How does a small protein grip a site made mostly of loops, where greasy side chains lie among charged groups and exposed backbone? That is the problem posed by this thioredoxin domain-containing protein from Bacillaceae, approached here with variants of an 88-residue minibinder. Nothing is measured in a lab: every structure and every effect is a computed prediction.

Target sequence: MVKKLLGVLLLLALISYTAWQNFAPAKTEAAPPQDDLRSYEDGSEQNQDVPASGLEEGKMAPNFTLSTLDGKTVSLSSLRGKKVIVNFWATYCPPCKEEMPQMQTFHENYGKDVEVLAVNLTSQEINRNSVQKFADKYRYTFPILLDEKEEIGIKKYKVLLIPTSYFIDEQGKIQQRIEGPMTLKQMEAFAAQ

Starting binder sequence: MKVDYELLFNANLELRKKLKERGLAKQIILPEHSKRAIKVEGNKLTIRLPNNKDLSRRFVGVFELYEKDGEVEARLVDIYEEEAKEDD

Structure prediction before any mutation:
Amino acid sequence: MVKKLLGVLLLLALISYTAWQNFAPAKTEAAPPQDDLRSYEDGSEQNQDVPASGLEEGKMAPNFTLSTLDGKTVSLSSLRGKKVIVNFWATYCPPCKEEMPQMQTFHENYGKDVEVLAVNLTSQEINRNSVQKFADKYRYTFPILLDEKEEIGIKKYKVLLIPTSYFIDEQGKIQQRIEGPMTLKQMEAFAAQ
Amino acid sequence: MKVDYELLFNANLELRKKLKERGLAKQIILPEHSKRAIKVEGNKLTIRLPNNKDLSRRFVGVFELYEKDGEVEARLVDIYEEEAKEDD
Repeated sequence: MVKKLLGVLLLLALISYTAWQNFAPAKTEAAPPQDDLRSYEDGSEQNQDVPASGLEEGKMAPNFTLSTLDGKTVSLSSLRGKKVIVNFWATYCPPCKEEMPQMQTFHENYGKDVEVLAVNLTSQEINRNSVQKFADKYRYTFPILLDEKEEIGIKKYKVLLIPTSYFIDEQGKIQQRIEGPMTLKQMEAFAAQ
Repeated sequence: MKVDYELLFNANLELRKKLKERGLAKQIILPEHSKRAIKVEGNKLTIRLPNNKDLSRRFVGVFELYEKDGEVEARLVDIYEEEAKEDD
């Protein structure tokens, strides 16, 4: 009982202890090397003990039905027969922005054979207008899907870091998860399989 | 101490939830891929979340790692804000 009271008191103190300082963004981070996340994962996390329909290579990718930014509806299960890249991102993510020109090049060259789905973590944005402003500025032609309720990226795909991408085969099975920015070579290798 | 993906994922969710529940950060995004986003140093786990209203700042959650009944657990012990560094 006392430990629970102390836990509650600590939580209440967090609000009073933290001073939120508004400060202009100082830096756009350089695209991190793909190896940066490995120092945090400690070698064994590639075989996660997650539900069978989830995130392991060879398992079915969790289904979703999301609206695109321009109002169309896309379901992952409707894309059986095509390879799919599902990319989780946000407008304020520097390594996400740095990978997108390569995603665009891949989409232009392979989009008939491989579907690129850029799933925006919309619950992480200030508002939906941020995604529209991003799309108007950069004019990428791959579909931008809106995950507005934290259901797909966080809850179903258990995304920890962004960008995170899944390479999904024609049967809907996960072939690979990539944490951090994708390269054009990685996407092309997937297309060639 | 050895941490796994499930522990990191749950710690990150707890930090995000607490910041949102307290009204401290409605615009918290997931950690960006960087060397400093998630660190384990001895018995200390640190998670840095970008503030999307002020990318020069990070929200920092500090967790104490301990063993209980043979499993590693994390307890959130501090939350503060700091300036982003060049390696972030």

Each trial makes one change to the template, meaning the best design so far, and is compared with it.

## Trial 1: I29->G

Binder I29 sits in a loop and rests against target Y92 and Q124. What happens when I29->G removes its side chain?

Prediction: Predicted affinity rises sharply, and this variant becomes the template. G29 only grazes those two residues, and the binder settles differently. Its K53 reaches target I126, while its L30 loses a backbone hydrogen bond to target Q124, and contacts with target P94 and L37 disappear. The contacts alone do not explain so large a gain, but a bulky side chain here may hinder the seating of the loop.

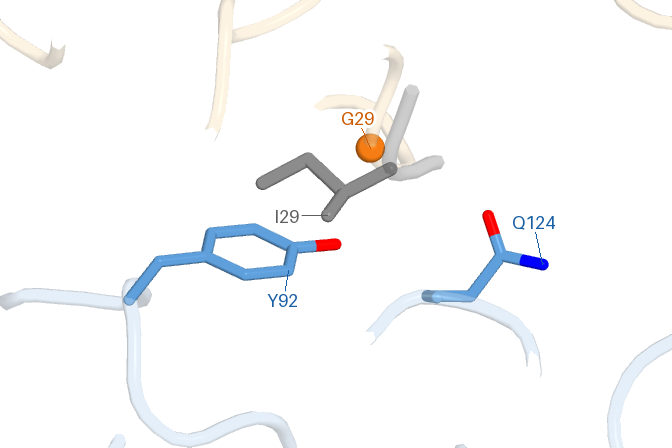
I29->G beside target Y92 and Q124, with the old side chain in gray, the new residue in orange and the target's residues in blue. The close-ups each come from a single predicted structure, whose polar contacts are dashed; a bond that most other predictions lack is treated as absent in the text.

## Trial 2: V40->D

Binder V40, on the first strand, makes only glancing contact with target Y40. What does a negative charge do here, with V40->D?

Prediction: The change is predicted to be deleterious and is not kept. The pose moves, and D40 finds no lasting partner on the target. Aspartate suits strands less well than valine, so the cost may lie within the binder's own fold.

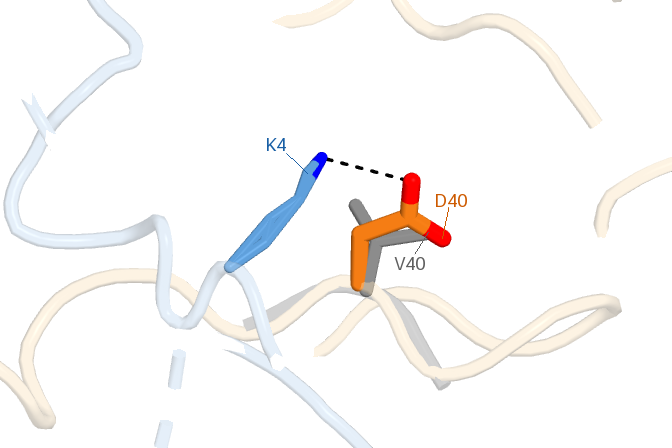
V40->D with target K4, the old binder laid onto the new pose.

## Trial 3: P31->M

Binder loop residue P31 lies against target L160 and shares a backbone hydrogen bond with target I162. How does P31->M fare, trading the ring for a flexible chain?

Prediction: Predicted affinity holds about steady, and the template keeps proline. M31 retains both interactions and adds target L161, but binder I38 parts from target L160 and L161, and binder K53 from target I126. The gains and losses may cancel.

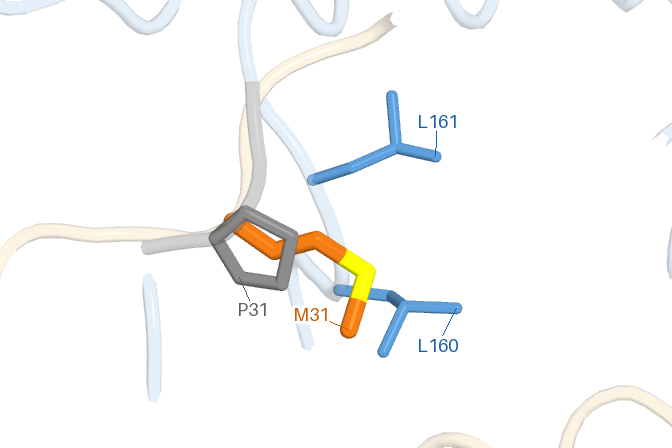
P31->M with target L160 and L161, the old binder laid onto the new pose.

## Trial 4: L8->Y

In the binder's first helix, L8 touches target Y40 and L160. What follows from the larger, aromatic side chain of L8->Y?

Prediction: Predicted affinity falls, so leucine stays. Y8 holds on to target L160 but not Y40, and binder F9, E32 and K53 lose their respective contacts with target V159, C93 and I126. The ring may be too bulky to fit without displacing other parts of the interface.

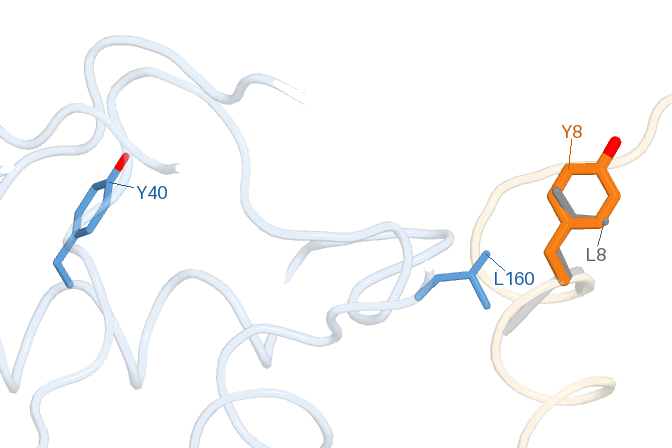
L8->Y shown with target Y40 and L160.

## Trial 5: Y5->M

Binder Y5, in the same helix, leans on target L160 and hydrogen-bonds to the backbone of target K158 and L160. What is the effect of Y5->M?

Prediction: There is a decrease in predicted affinity, and the template is unchanged. M5 touches target P51, A52 and L160, but both hydrogen bonds are gone. The shifted binder gains some contacts, including salt bridges from its E6 and R16 to target K158 and E150. These apparently cannot replace a side chain that both covers a leucine and satisfies nearby backbone groups.

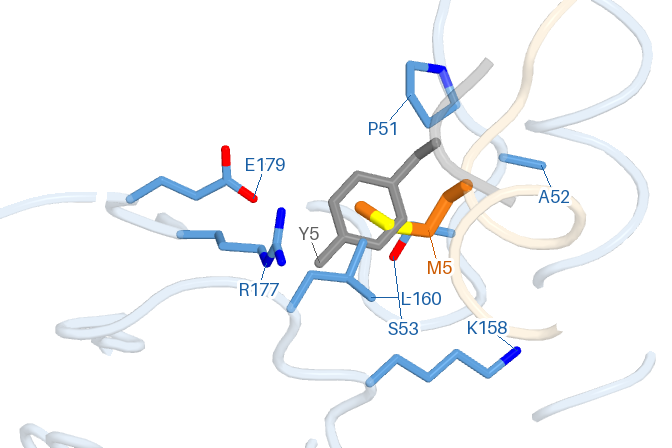
Y5->M among target residues including P51, A52, K158 and L160.

## Trial 6: I38->Y

From the binder's first strand, I38 contacts target L160 and L161. What comes of placing a ring and a hydroxyl there with I38->Y?

Prediction: This change is predicted to be roughly neutral and is not carried forward. Y38 keeps both leucine contacts and hydrogen-bonds to the backbone of target L160, while binder Y5 loses its own bond to that residue. With other contacts also coming and going, the result looks like an even exchange.

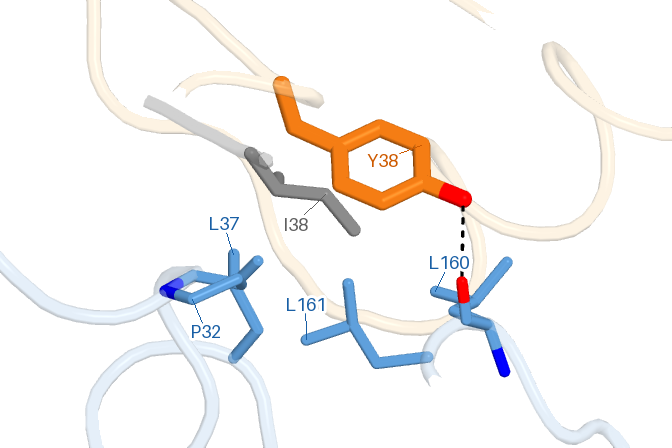
I38->Y with target P32, L37, L160 and L161.

## Trial 7: N52->I

Binder N52, in another loop, sits against target Y92 and hydrogen-bonds to the backbone of target Q124. How does the nonpolar replacement N52->I compare?

Prediction: Predicted affinity increases, and I52 joins G29 in the template. The hydrogen bond is lost, but isoleucine spreads its contacts over target Y92, Q124, E125 and I126. Covering the tyrosine ring and the nearby target isoleucine is probably worth more than a bond that water can also supply.

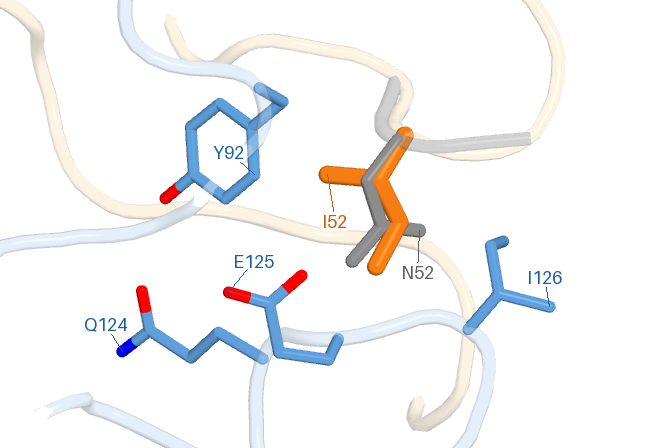
N52->I with target Y92, Q124, E125 and I126, the old binder laid onto the new pose.

## Trial 8: V3->I

Binder V3 lies in the loop at the start of the chain and has no consistent contact with the target. What does the extra carbon of V3->I do?

Prediction: Predicted affinity is essentially unchanged, and valine remains. Although the pose shifts, I3 also stays clear of the target, so the added carbon presumably has nothing to act on.

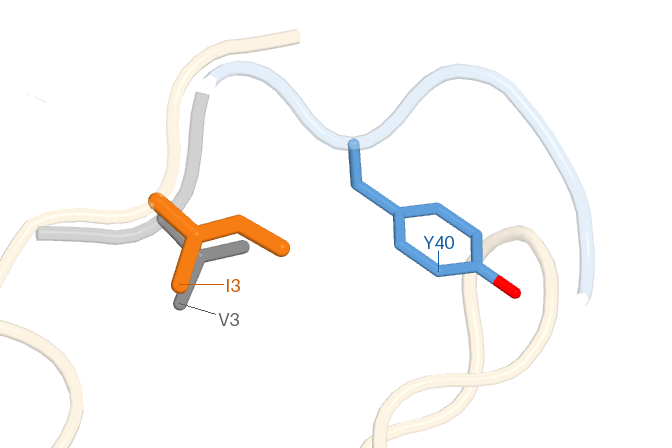
V3->I with target Y40, the old binder laid onto the new pose.

## Trial 9: H33->M

Binder loop residue H33 pairs its backbone with that of target I162 and touches target G180 and P181. What happens with H33->M?

Prediction: The swap is predicted to be about neutral, leaving the template as it is. M33 preserves these interactions and also reaches target L161 and E179. The backbone hydrogen bond, which either residue can make, may matter more than the extra side-chain contact.

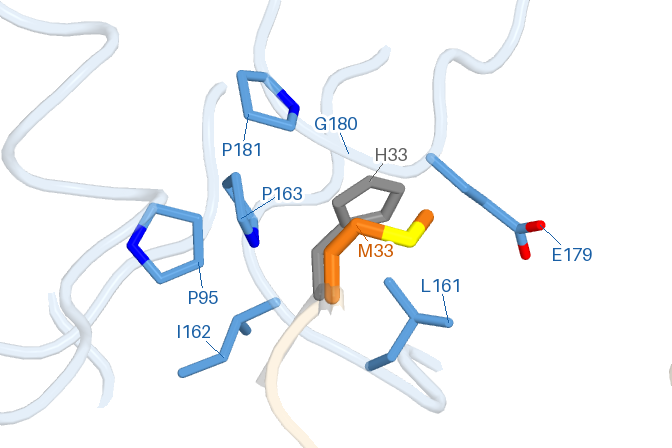
H33->M with target residues including L161, I162, E179, G180 and P181, the old binder laid onto the new pose.

## Trial 10: D4->L

Just before the first helix, binder D4 has no regular partner on the target. How does D4->L, exchanging charge for a greasy side chain, turn out?

Prediction: Predicted affinity probably falls, though the result is uncertain, and aspartate is retained. L4 meets target L14, in a hydrophobic stretch outside the main site. That contact brings no evident benefit, and losing an aspartate, often favorable at the start of a helix, may carry a cost.

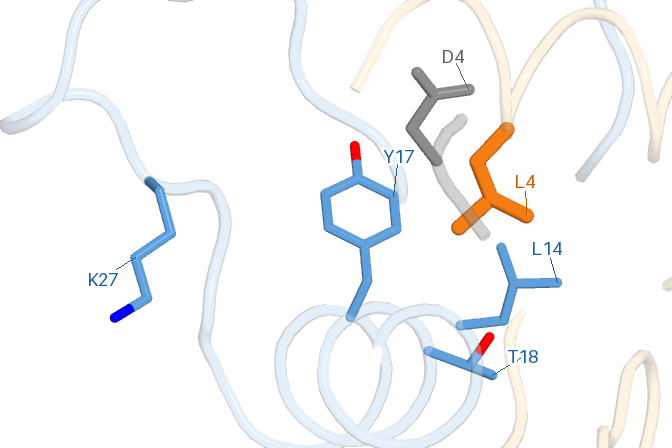
D4->L with target L14, Y17, T18 and K27.

## Trial 11: G29->L

The template's G29 only brushes target Y92 and Q124. What is the result of giving it a large side chain through G29->L?

Prediction: Predicted affinity decreases, so glycine keeps its place. Despite its size, L29 scarcely reaches target Q124. Binder E32 picks up target P95, but the salt bridge from binder K20 to target E150 breaks. Leucine and isoleucine have now both ranked below glycine, suggesting that bulk here disturbs how the binder sits.

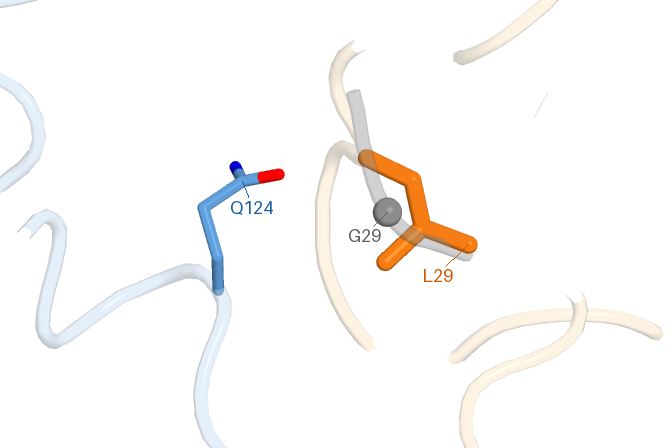
G29->L with target Q124, the old binder laid onto the new pose.

## Trial 12: F9->I

Binder F9 extends from the first helix across target I154, K158, V159 and L160. How does a smaller hydrophobic residue perform, with F9->I?

Prediction: The substitution is predicted to be deleterious and is set aside. Of those partners, I9 keeps only target K158. Hydrophobicity alone seems insufficient, as spanning this patch probably takes the reach and breadth of the ring.

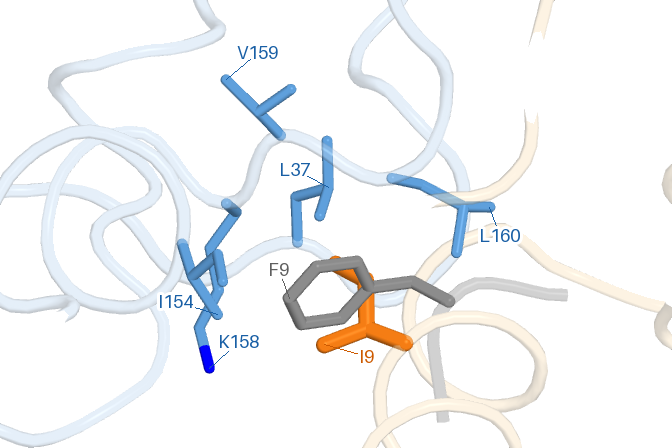
F9->I with target L37, I154, K158, V159 and L160.

## Trial 13: G29->A

Binder G29 still makes only faint contact with target Y92 and Q124. What does a single methyl group do, with G29->A?

Prediction: Predicted affinity stays about level, and the template keeps glycine. A29 rests against both target residues, and binder E32 gains target P94 and P95, while binder L30 loses target I162. The position appears to need a small residue more than it needs glycine's special flexibility.

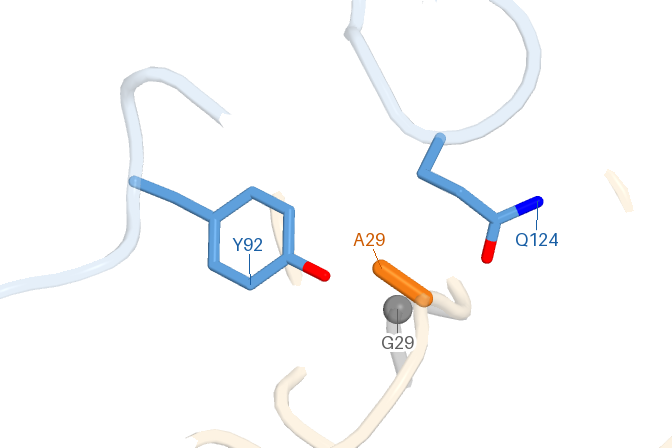
G29->A with target Y92 and Q124, the old binder laid onto the new pose.

## Trial 14: E32->I

Binder loop residue E32 lies against target Y92 and C93. What happens when E32->I replaces the acid with a branched hydrocarbon?

Prediction: The change is predicted to be beneficial and enters the template. I32 covers target Y92, C93, P94 and P95, although binder L30 gives up its packing against target Q124. This run of tyrosine, cysteine and prolines offers no positively charged side chain to pair with glutamate, so a nonpolar partner is likely the better match.

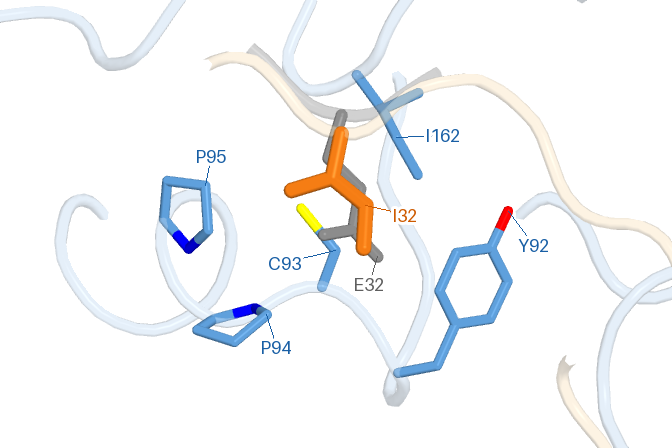
E32->I with target Y92, C93, P94, P95 and I162, the old binder laid onto the new pose.

## Trial 15: L30->K

In the same loop, binder L30 nestles among target L121, I154, V159 and I162, while its backbone hydrogen-bonds to target Y92 and Q124. What does the longer, charged side chain of L30->K do?

Prediction: Predicted affinity falls, and leucine is kept. K30 preserves the backbone bonds and much of the packing, and adds a hydrogen bond to the backbone of target V159. Binder I52 gains target E125, but binder Y5, F9 and R16 lose their respective contacts with target R177, V159 and E150. The new bond probably cannot repay the cost of putting a charge in hydrophobic surroundings.

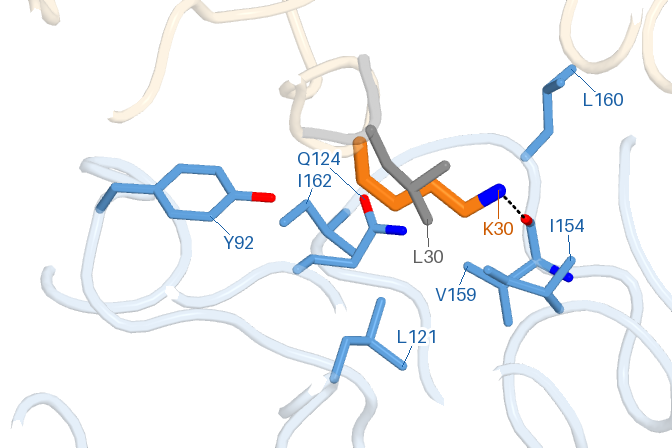
L30->K with target residues including L121, I154, V159 and I162, the old binder laid onto the new pose.

## Which design ranks highest?

The best design combines I29->G, N52->I and E32->I. Its predicted affinity is far above that of the starting binder, and its interface is modelled with confidence.

Final binder sequence: MKVDYELLFNANLELRKKLKERGLAKQIGLPIHSKRAIKVEGNKLTIRLPNIKDLSRRFVGVFELYEKDGEVEARLVDIYEEEAKEDD

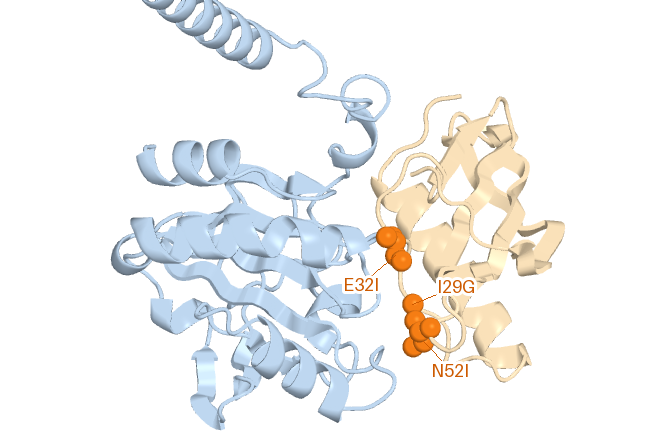
The whole final complex, with the target in pale blue, the binder in pale orange and the side chains that differ from the start as orange spheres.

## What does this target want from a binder?

The predictions favor a binder loop that combines backbone hydrogen bonds with nonpolar packing. Binder positions 31 and 33 pair with the backbone of target I162, and each tolerates methionine without a clear gain. Leucine at binder position 30 suits the hydrophobic cluster of target L121, I154, V159 and I162, while its neighbor at 29 does best when small, as glycine or alanine. Isoleucine is favored at binder position 32, over target Y92 to P95, and at 52, against target Y92, Q124 and I126.

On the binder's first helix, the predictions favor Y5 for bonding to the backbone of target K158 and L160, L8 for covering target L160, and F9 for spanning target I154, K158 and V159. Binder R16 and K20 form salt bridges with target E150, though no trial tests them directly.

The changes to avoid in the binder, by these predictions, are bulk at 29, lysine at 30, aspartate at 40, tyrosine at 8, loss of the rings at 5 and 9, and probably leucine at 4. The pose shifts in every trial, so a new contact is best judged together with whatever it displaces.